# Shaping a nanobody against YunG

The target was YunG from Hyphomicrobiales, possibly a single domain of it: MTFEDEMRVLTCLTEAWSAESSSQWSPHNPAAGQCGVTAALVQDRFGGRILKTRIGSSFHYYNEIAGRRIDFTESQFDEPPDPEDRPALRDEAAADGTPAQFAALTARFDAAWRRRKQGSS

The starting nanobody, numbered sequentially like the target, was: QGQLVESGGGLVQPGGSLRLSCADAGSTYPITVMGWYRQAPGKERELVARIMKYTTTRYADFVKGRFTISRDNAKSTLYLQMNSLKPEDTAMYYCAKTVVLLNGDTYTYWGQGTRVTVSA

Folding the sequences together gives this model.
């Protein structure tokens, strides 16, 4: 993932997040409830590691790409999470959602990615 | 809703400074990412800096250390402080944001741009 790709990735993720990829999705919190499936998708497309940190009784998942932490779903929180940077497996992160949620996210992301790669929009 | 208006461009000597502003008029929708881009004549548009809600800002290699991106949430304004300007920084500068509208559609807004000219 290049520096320029980060903006395109964030834009495509925002378009991909939906009620189909998370039951917590809303226009006011589009990243809500889908950190695991998002982290897994990002690793599948751009490589790197998946990291996690504890939030309450559950884990929050995010990415490490080219040795740098990036949390694509941080916007869901009212206060910044405290990143413990614990390693997580891809299947662990993907299982934080359902296979249908992951498939919906993936399909919408890939469509958005192709559209923006081909057009000037 | 979601209009972006850049200002603060102008003519400056090498080594000078400019502060670009991007006013986000009327938007109340959550913003997932904002950034500054630039485009010099005859070149492709390139990302200069981006900012997310909580994470550390990030800069293109060519601007690291000279530019600072920041956001004033009370004024709904994105800034780019540009110091130690060089002639190769001459370009049209644009801001962009990605939001989710109330109907669930995702939209990226672009400003009209502000021109920065760095010449002796």

All structures and outcomes here are computed predictions, and real binding may differ.

## The CDR2 and CDR3 loops

The first mutant combined Y54R and R58V in the binder's CDR2. Y54 had rested against the target's E74, F77, E79 and P80, hydrogen bonding to the backbone there. R58 had touched the target's F3 and formed a salt bridge with E6, close to the like charge of R68.

Against the starting design, the predicted binding outcome was a large loss. The model could not place this mutant reliably, and it was dropped. Removing anchors on separate target patches may have been too much, but neither swap could be singled out.

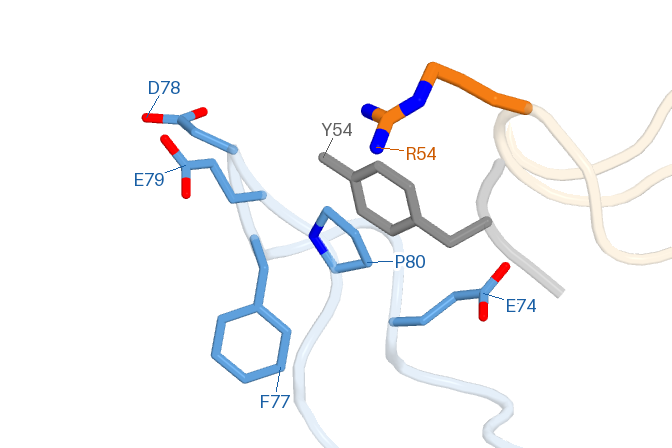
Y54R overlaid on the earlier pose near target E74 and F77 to P80, with the old side chain gray, the new one orange and target residues blue. These views use one predicted model apiece and draw its polar contacts as dashes; the discussion ignores those that don't recur across predictions.

V100L lengthened a CDR3 side chain that had leaned on the target's P27 and P30. Relative to the starting design, it greatly strengthened the predicted association, and this mutant became the working design.

L100 itself only grazed the target's T14, W25, P27 and P30, but the binder shifted. Its M52 reached target S75, its T56 met E74, and its D61 formed a salt bridge with R68, while some CDR1 contacts were lost. The benefit probably came from this repositioning more than from leucine's own packing.

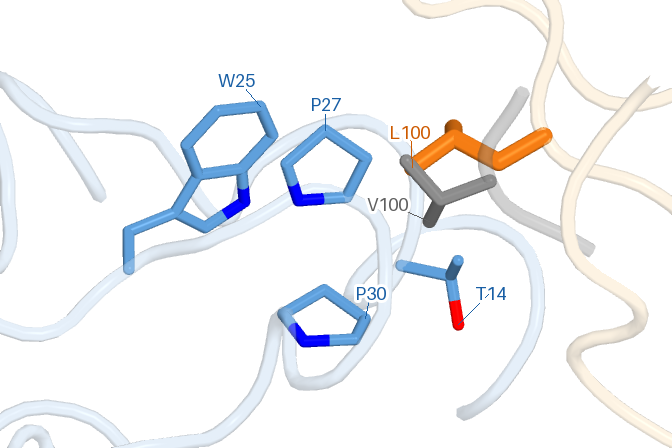
V100L with target T14, W25, P27 and P30.

Next came M52Q with T106N. In CDR2, M52 had touched the target's L10 and S75. In CDR3, T106 had sat against target T14 and E15, hydrogen bonding to E15 and R116. Predicted affinity after the pair stood below that of the working design, so neither was kept.

Q52 retained methionine's partners, whereas N106 turned toward target T11, keeping its backbone bond to E15 but losing the side-chain bonds. That made position 106 the likelier culprit, though this mutant did not isolate it.

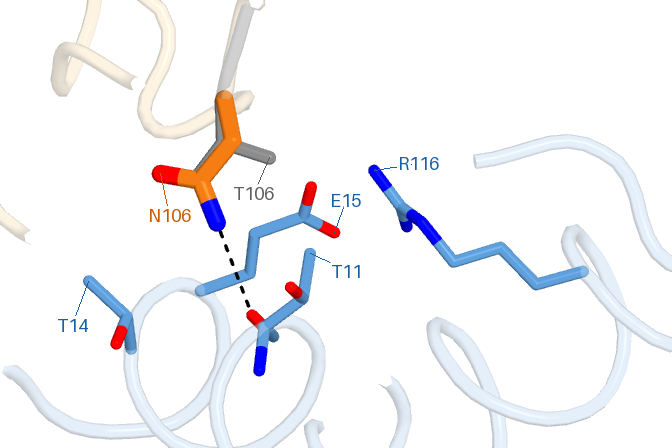
T106N with target T11, T14, E15 and R116.

T106R put a long, positive side chain in place of that threonine, beside target T14, E15 and R116. The binder's predicted hold loosened sharply, and the swap was discarded.

No trustworthy pose emerged. Arginine could in principle pair with E15, but it may have been too long for the site or repelled by R116.

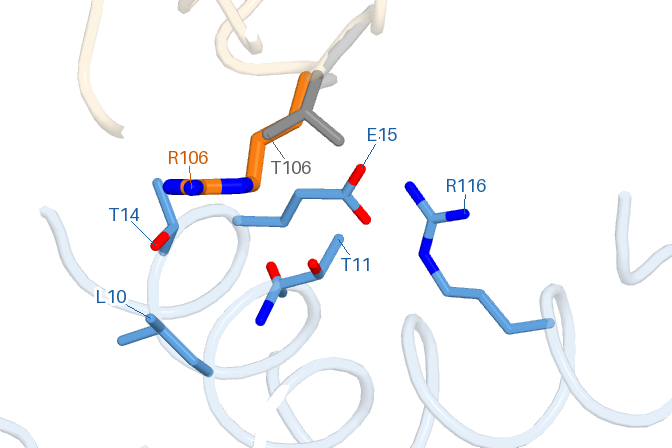
T106R overlaid on the earlier pose, with target L10, T11, T14, E15 and R116.

## CDR1 and the target loop around H28

P30S replaced the binder's CDR1 proline, which had nestled against the target's P27 and H28. The computed verdict against the working design was a loss, and proline stayed.

S30 still touched H28 and added hydrogen bonds to it and to the backbone of P27, so the contacts did not readily explain the result. Proline's rigidity may have mattered more than bonds that water could equally supply.

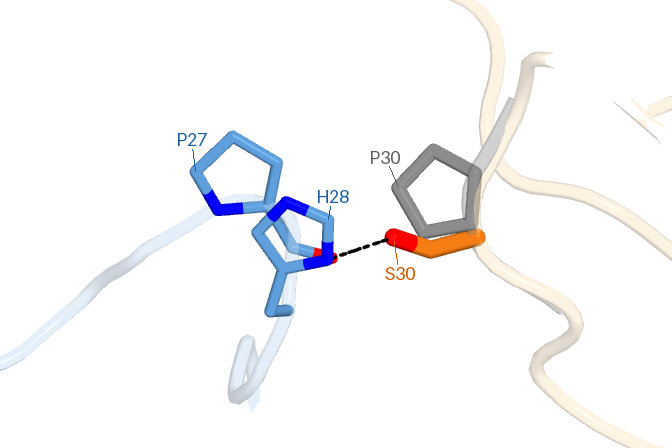
Binder swap P30S with target P27 and H28.

## CDR2 around target E74

T55Y and S56's predecessor swap, T56S, changed neighboring CDR2 positions. T55 had only brushed the target's D78 and P80, while T56 lay against E74. With the working design as the comparison, the predicted binding outcome was a gain, and both swaps were carried forward.

Y55 spread across target E74, E79 and P80 and hydrogen bonded to the backbone of E74 and F77. S56 added a hydrogen bond to E74, and the binder's Y54 gained bonds to target E79 and the D78 backbone. A ring filling underused space and a better-placed hydroxyl could both have helped.

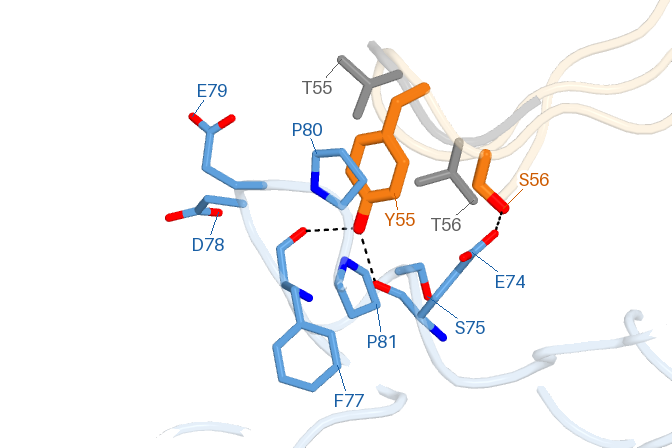
T55Y and T56S with target E74, S75 and F77 to P81.

S56N exchanged the serine bonded to target E74 for a larger amide. Relative to the working design, it weakened the modelled association and was set aside.

N56 still touched and hydrogen bonded to E74. However, the binder's K53 lost its bond to the target's S75 backbone, and Y54 lost its bond to target E79. The amide may have nudged the rest of the loop out of position.

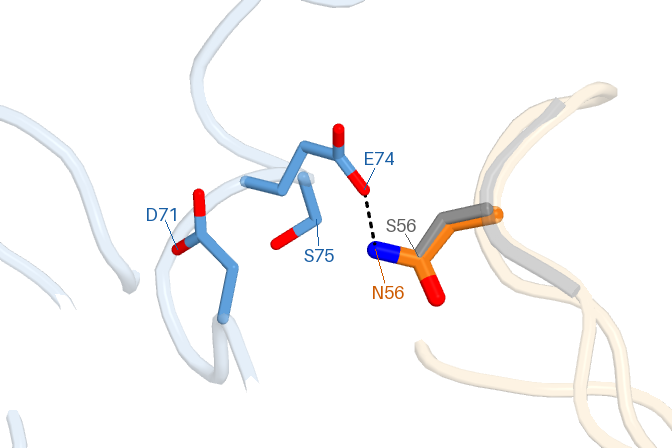
S56N with target D71, E74 and S75.

## CDR3 beside target E15 and R116

T106I removed the hydroxyl that had bonded to target E15 and R116, while keeping a branched side chain. Expected affinity fell below that of the working design, which kept its threonine.

I106 fitted against target T11, T14 and E15 but made no hydrogen bonds. Nonpolar packing was apparently a poor substitute beside these charged residues.

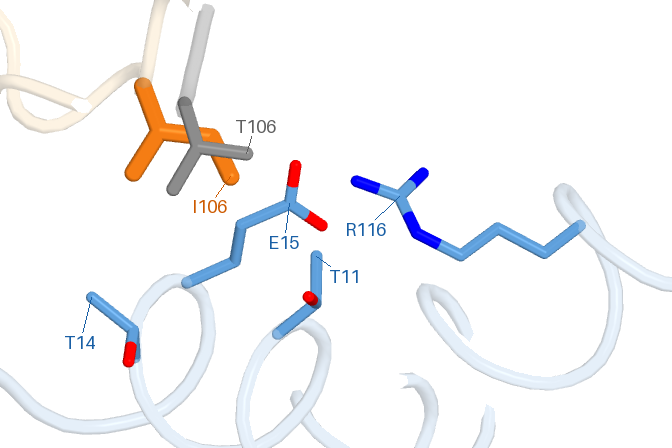
T106I with target T11, T14, E15 and R116.

Another mutant paired Y54N with T106K. The binder's Y54 had been hydrogen bonding to target E79 and the D78 backbone, and its T106 to E15 and R116. With these swaps, the predicted hold on the target became far looser, and both were dropped.

The model found no dependable placement. The result echoed T106R, consistent with a long positive side chain being unwelcome at 106, but losing the tyrosine could also have contributed.

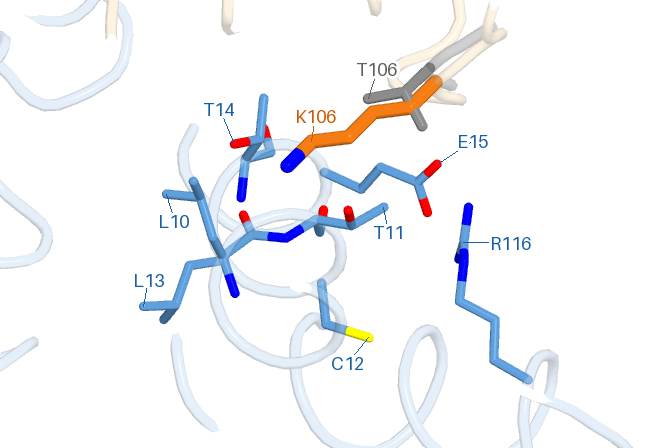
T106K overlaid on the earlier pose, with target L10 to E15 and R116.

T106N was then tried alone, again replacing the threonine that bridged target E15 and R116. The computed verdict was a large loss, leaving the working design as it was.

N106 kept none of threonine's contacts and instead hydrogen bonded to target T11. The binder moved, pulling its P30 away from target P27 and H28. Polarity alone seemed insufficient at 106, where threonine's short reach and hydroxyl geometry probably mattered together.

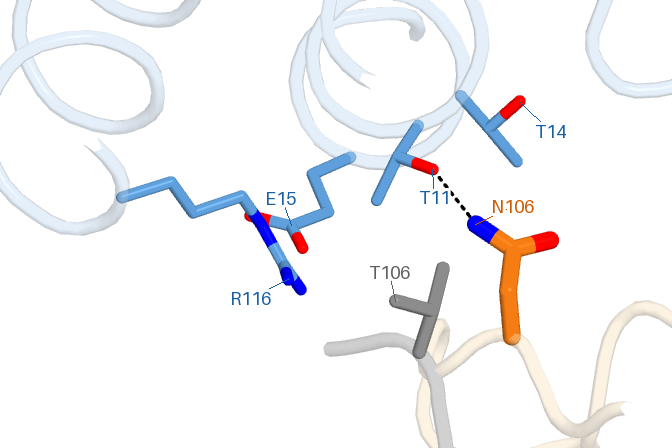
T106N beside target T11, T14, E15 and R116.

## Across CDR2, from target F3 to P80

R50F and R58G removed the binder arginines that formed salt bridges with target E6. R50 had also touched the target's F3 and M7, while R58 lay against F3 and near R68. Compared with the working design, the predicted binding outcome was about a wash, and the pair was not adopted.

F50 settled among target F3, E6, M7 and I70, while G58 made only glancing contact. Added aromatic packing and less repulsion from R68 may have offset the missing salt bridges.

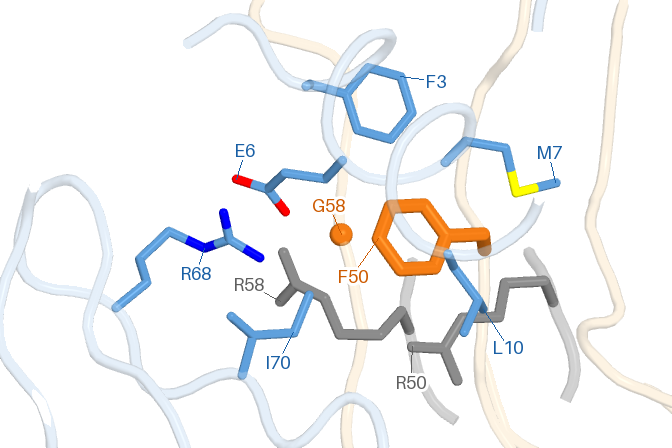
R50F and R58G with target F3, E6, M7, L10, R68 and I70.

Y55H put a smaller ring where tyrosine had covered target E74, E79 and P80 and bonded to the nearby backbone. It left the predicted association essentially unaltered, and the working design retained Y55.

H55 still lay against E74 and P80 and bonded to the F77 backbone. Although some surrounding contacts disappeared, a flat ring with a polar group seemed to cover the essentials.

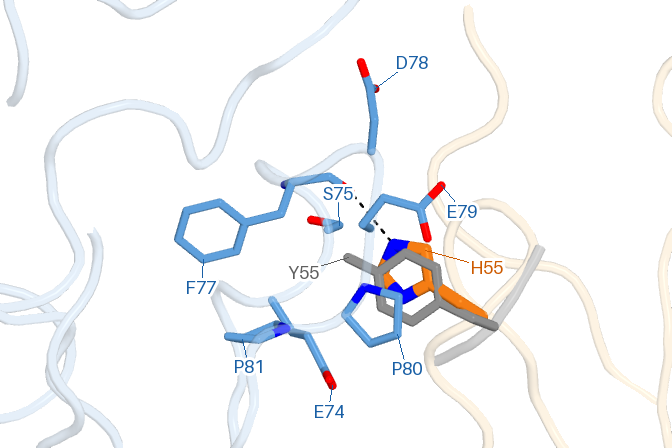
Y55H with target E74, S75 and F77 to P81.

Y55I replaced the same tyrosine, over target E74, E79 and P80, with a branched hydrocarbon. Modelled affinity stood below that of the working design, and the swap was rejected.

I55 touched E79 and P80 but lost E74 and the bonds to the target backbone. The neighboring Y54 also lost its bonds to target D78 and E79. Alongside threonine and histidine, this suggested that the position favored a ring able to hydrogen bond.

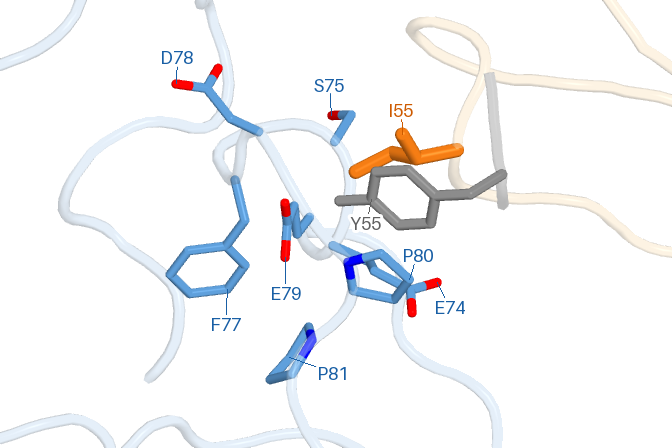
Y55I with target E74, S75 and F77 to P81.

R50L changed the arginine that had touched target F3 and M7 and paired with E6. The binder's predicted hold loosened, so R50 remained.

L50 kept the F3 and M7 contacts without the salt bridge, and the binder's R58 no longer packed against E6. The lost charge pairing probably went uncompensated here, whereas the R50F and R58G mutant had gained packing and shed a repulsion.

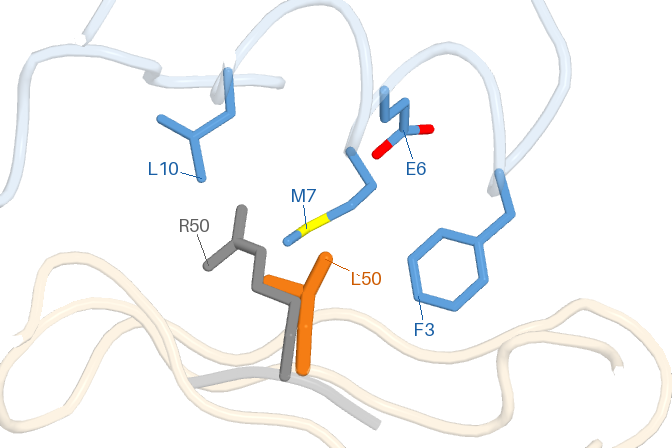
R50L with target F3, E6, M7 and L10.

R58H altered the other arginine, which had rested on target F3 and paired with E6 near the positive R68. The computed verdict was a gain, and the swap joined the working design.

H58 lay against target T2, F3 and E6 and hydrogen bonded to E6. The pose shifted too, bringing the binder's I31 onto target L10 and P30 while other CDR1 contacts lapsed. Histidine, usually uncharged, may have preserved a link to E6 without repelling R68, though the wider rearrangement could also have contributed.

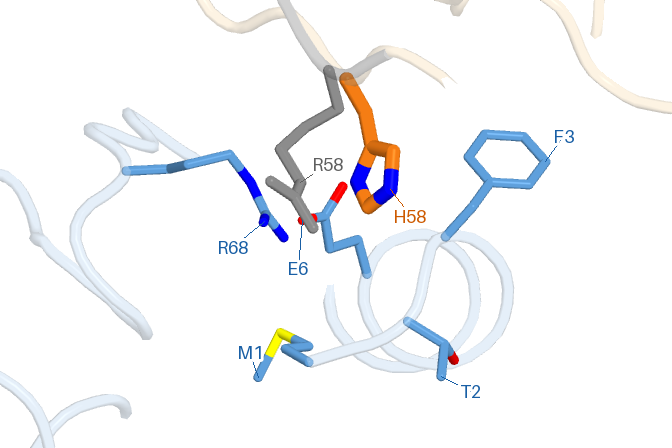
R58H, with the old binder overlaid on the new pose, near target M1, T2, F3, E6 and R68.

## What YunG wants from a binder

The best design overall carried T55Y, T56S, R58H and V100L. Its interface was confidently modelled, and it was predicted to bind far better than the start.

Its sequence was: QGQLVESGGGLVQPGGSLRLSCADAGSTYPITVMGWYRQAPGKERELVARIMKYYSTHYADFVKGRFTISRDNAKSTLYLQMNSLKPEDTAMYYCAKTVLLLNGDTYTYWGQGTRVTVSA

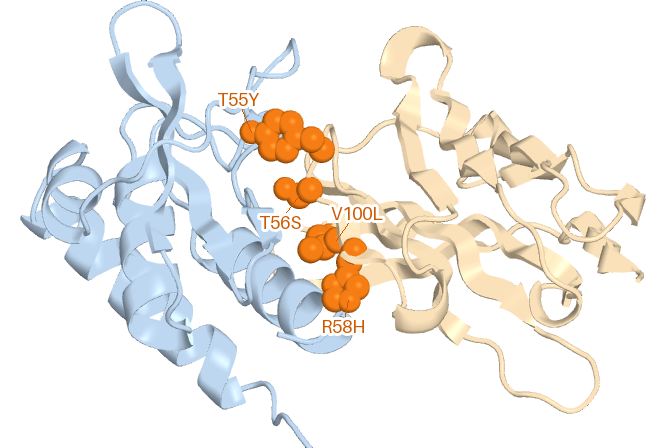
The whole final complex, with the target pale blue, the binder pale orange and side chains that differ from the start as orange spheres.

The predictions favored a CDR2 wrapped around target E74, with binder residues 53 to 56 all offering it backbone hydrogen bonds. Y54 covered the target loop from F77 to P80, while Y55 ended up against target R69, D71, E74, P81 and P83. Position 55 did best with a polar aromatic ring rather than isoleucine, and 56 with serine rather than asparagine.

At the target's F3 and E6, the model favored arginine at binder position 50 and histidine at 58. It preferred leucine at 100, which finished against target L10, T11 and T14, and proline over serine at binder position 30.

The clearest predicted risk was replacing the binder's T106. Every mutant that did so fared worse, whether the replacement was an amide, a hydrocarbon or a positive charge. In the final pose T106 touched only target T11, so the preference for threonine was better supported than any one explanation for it.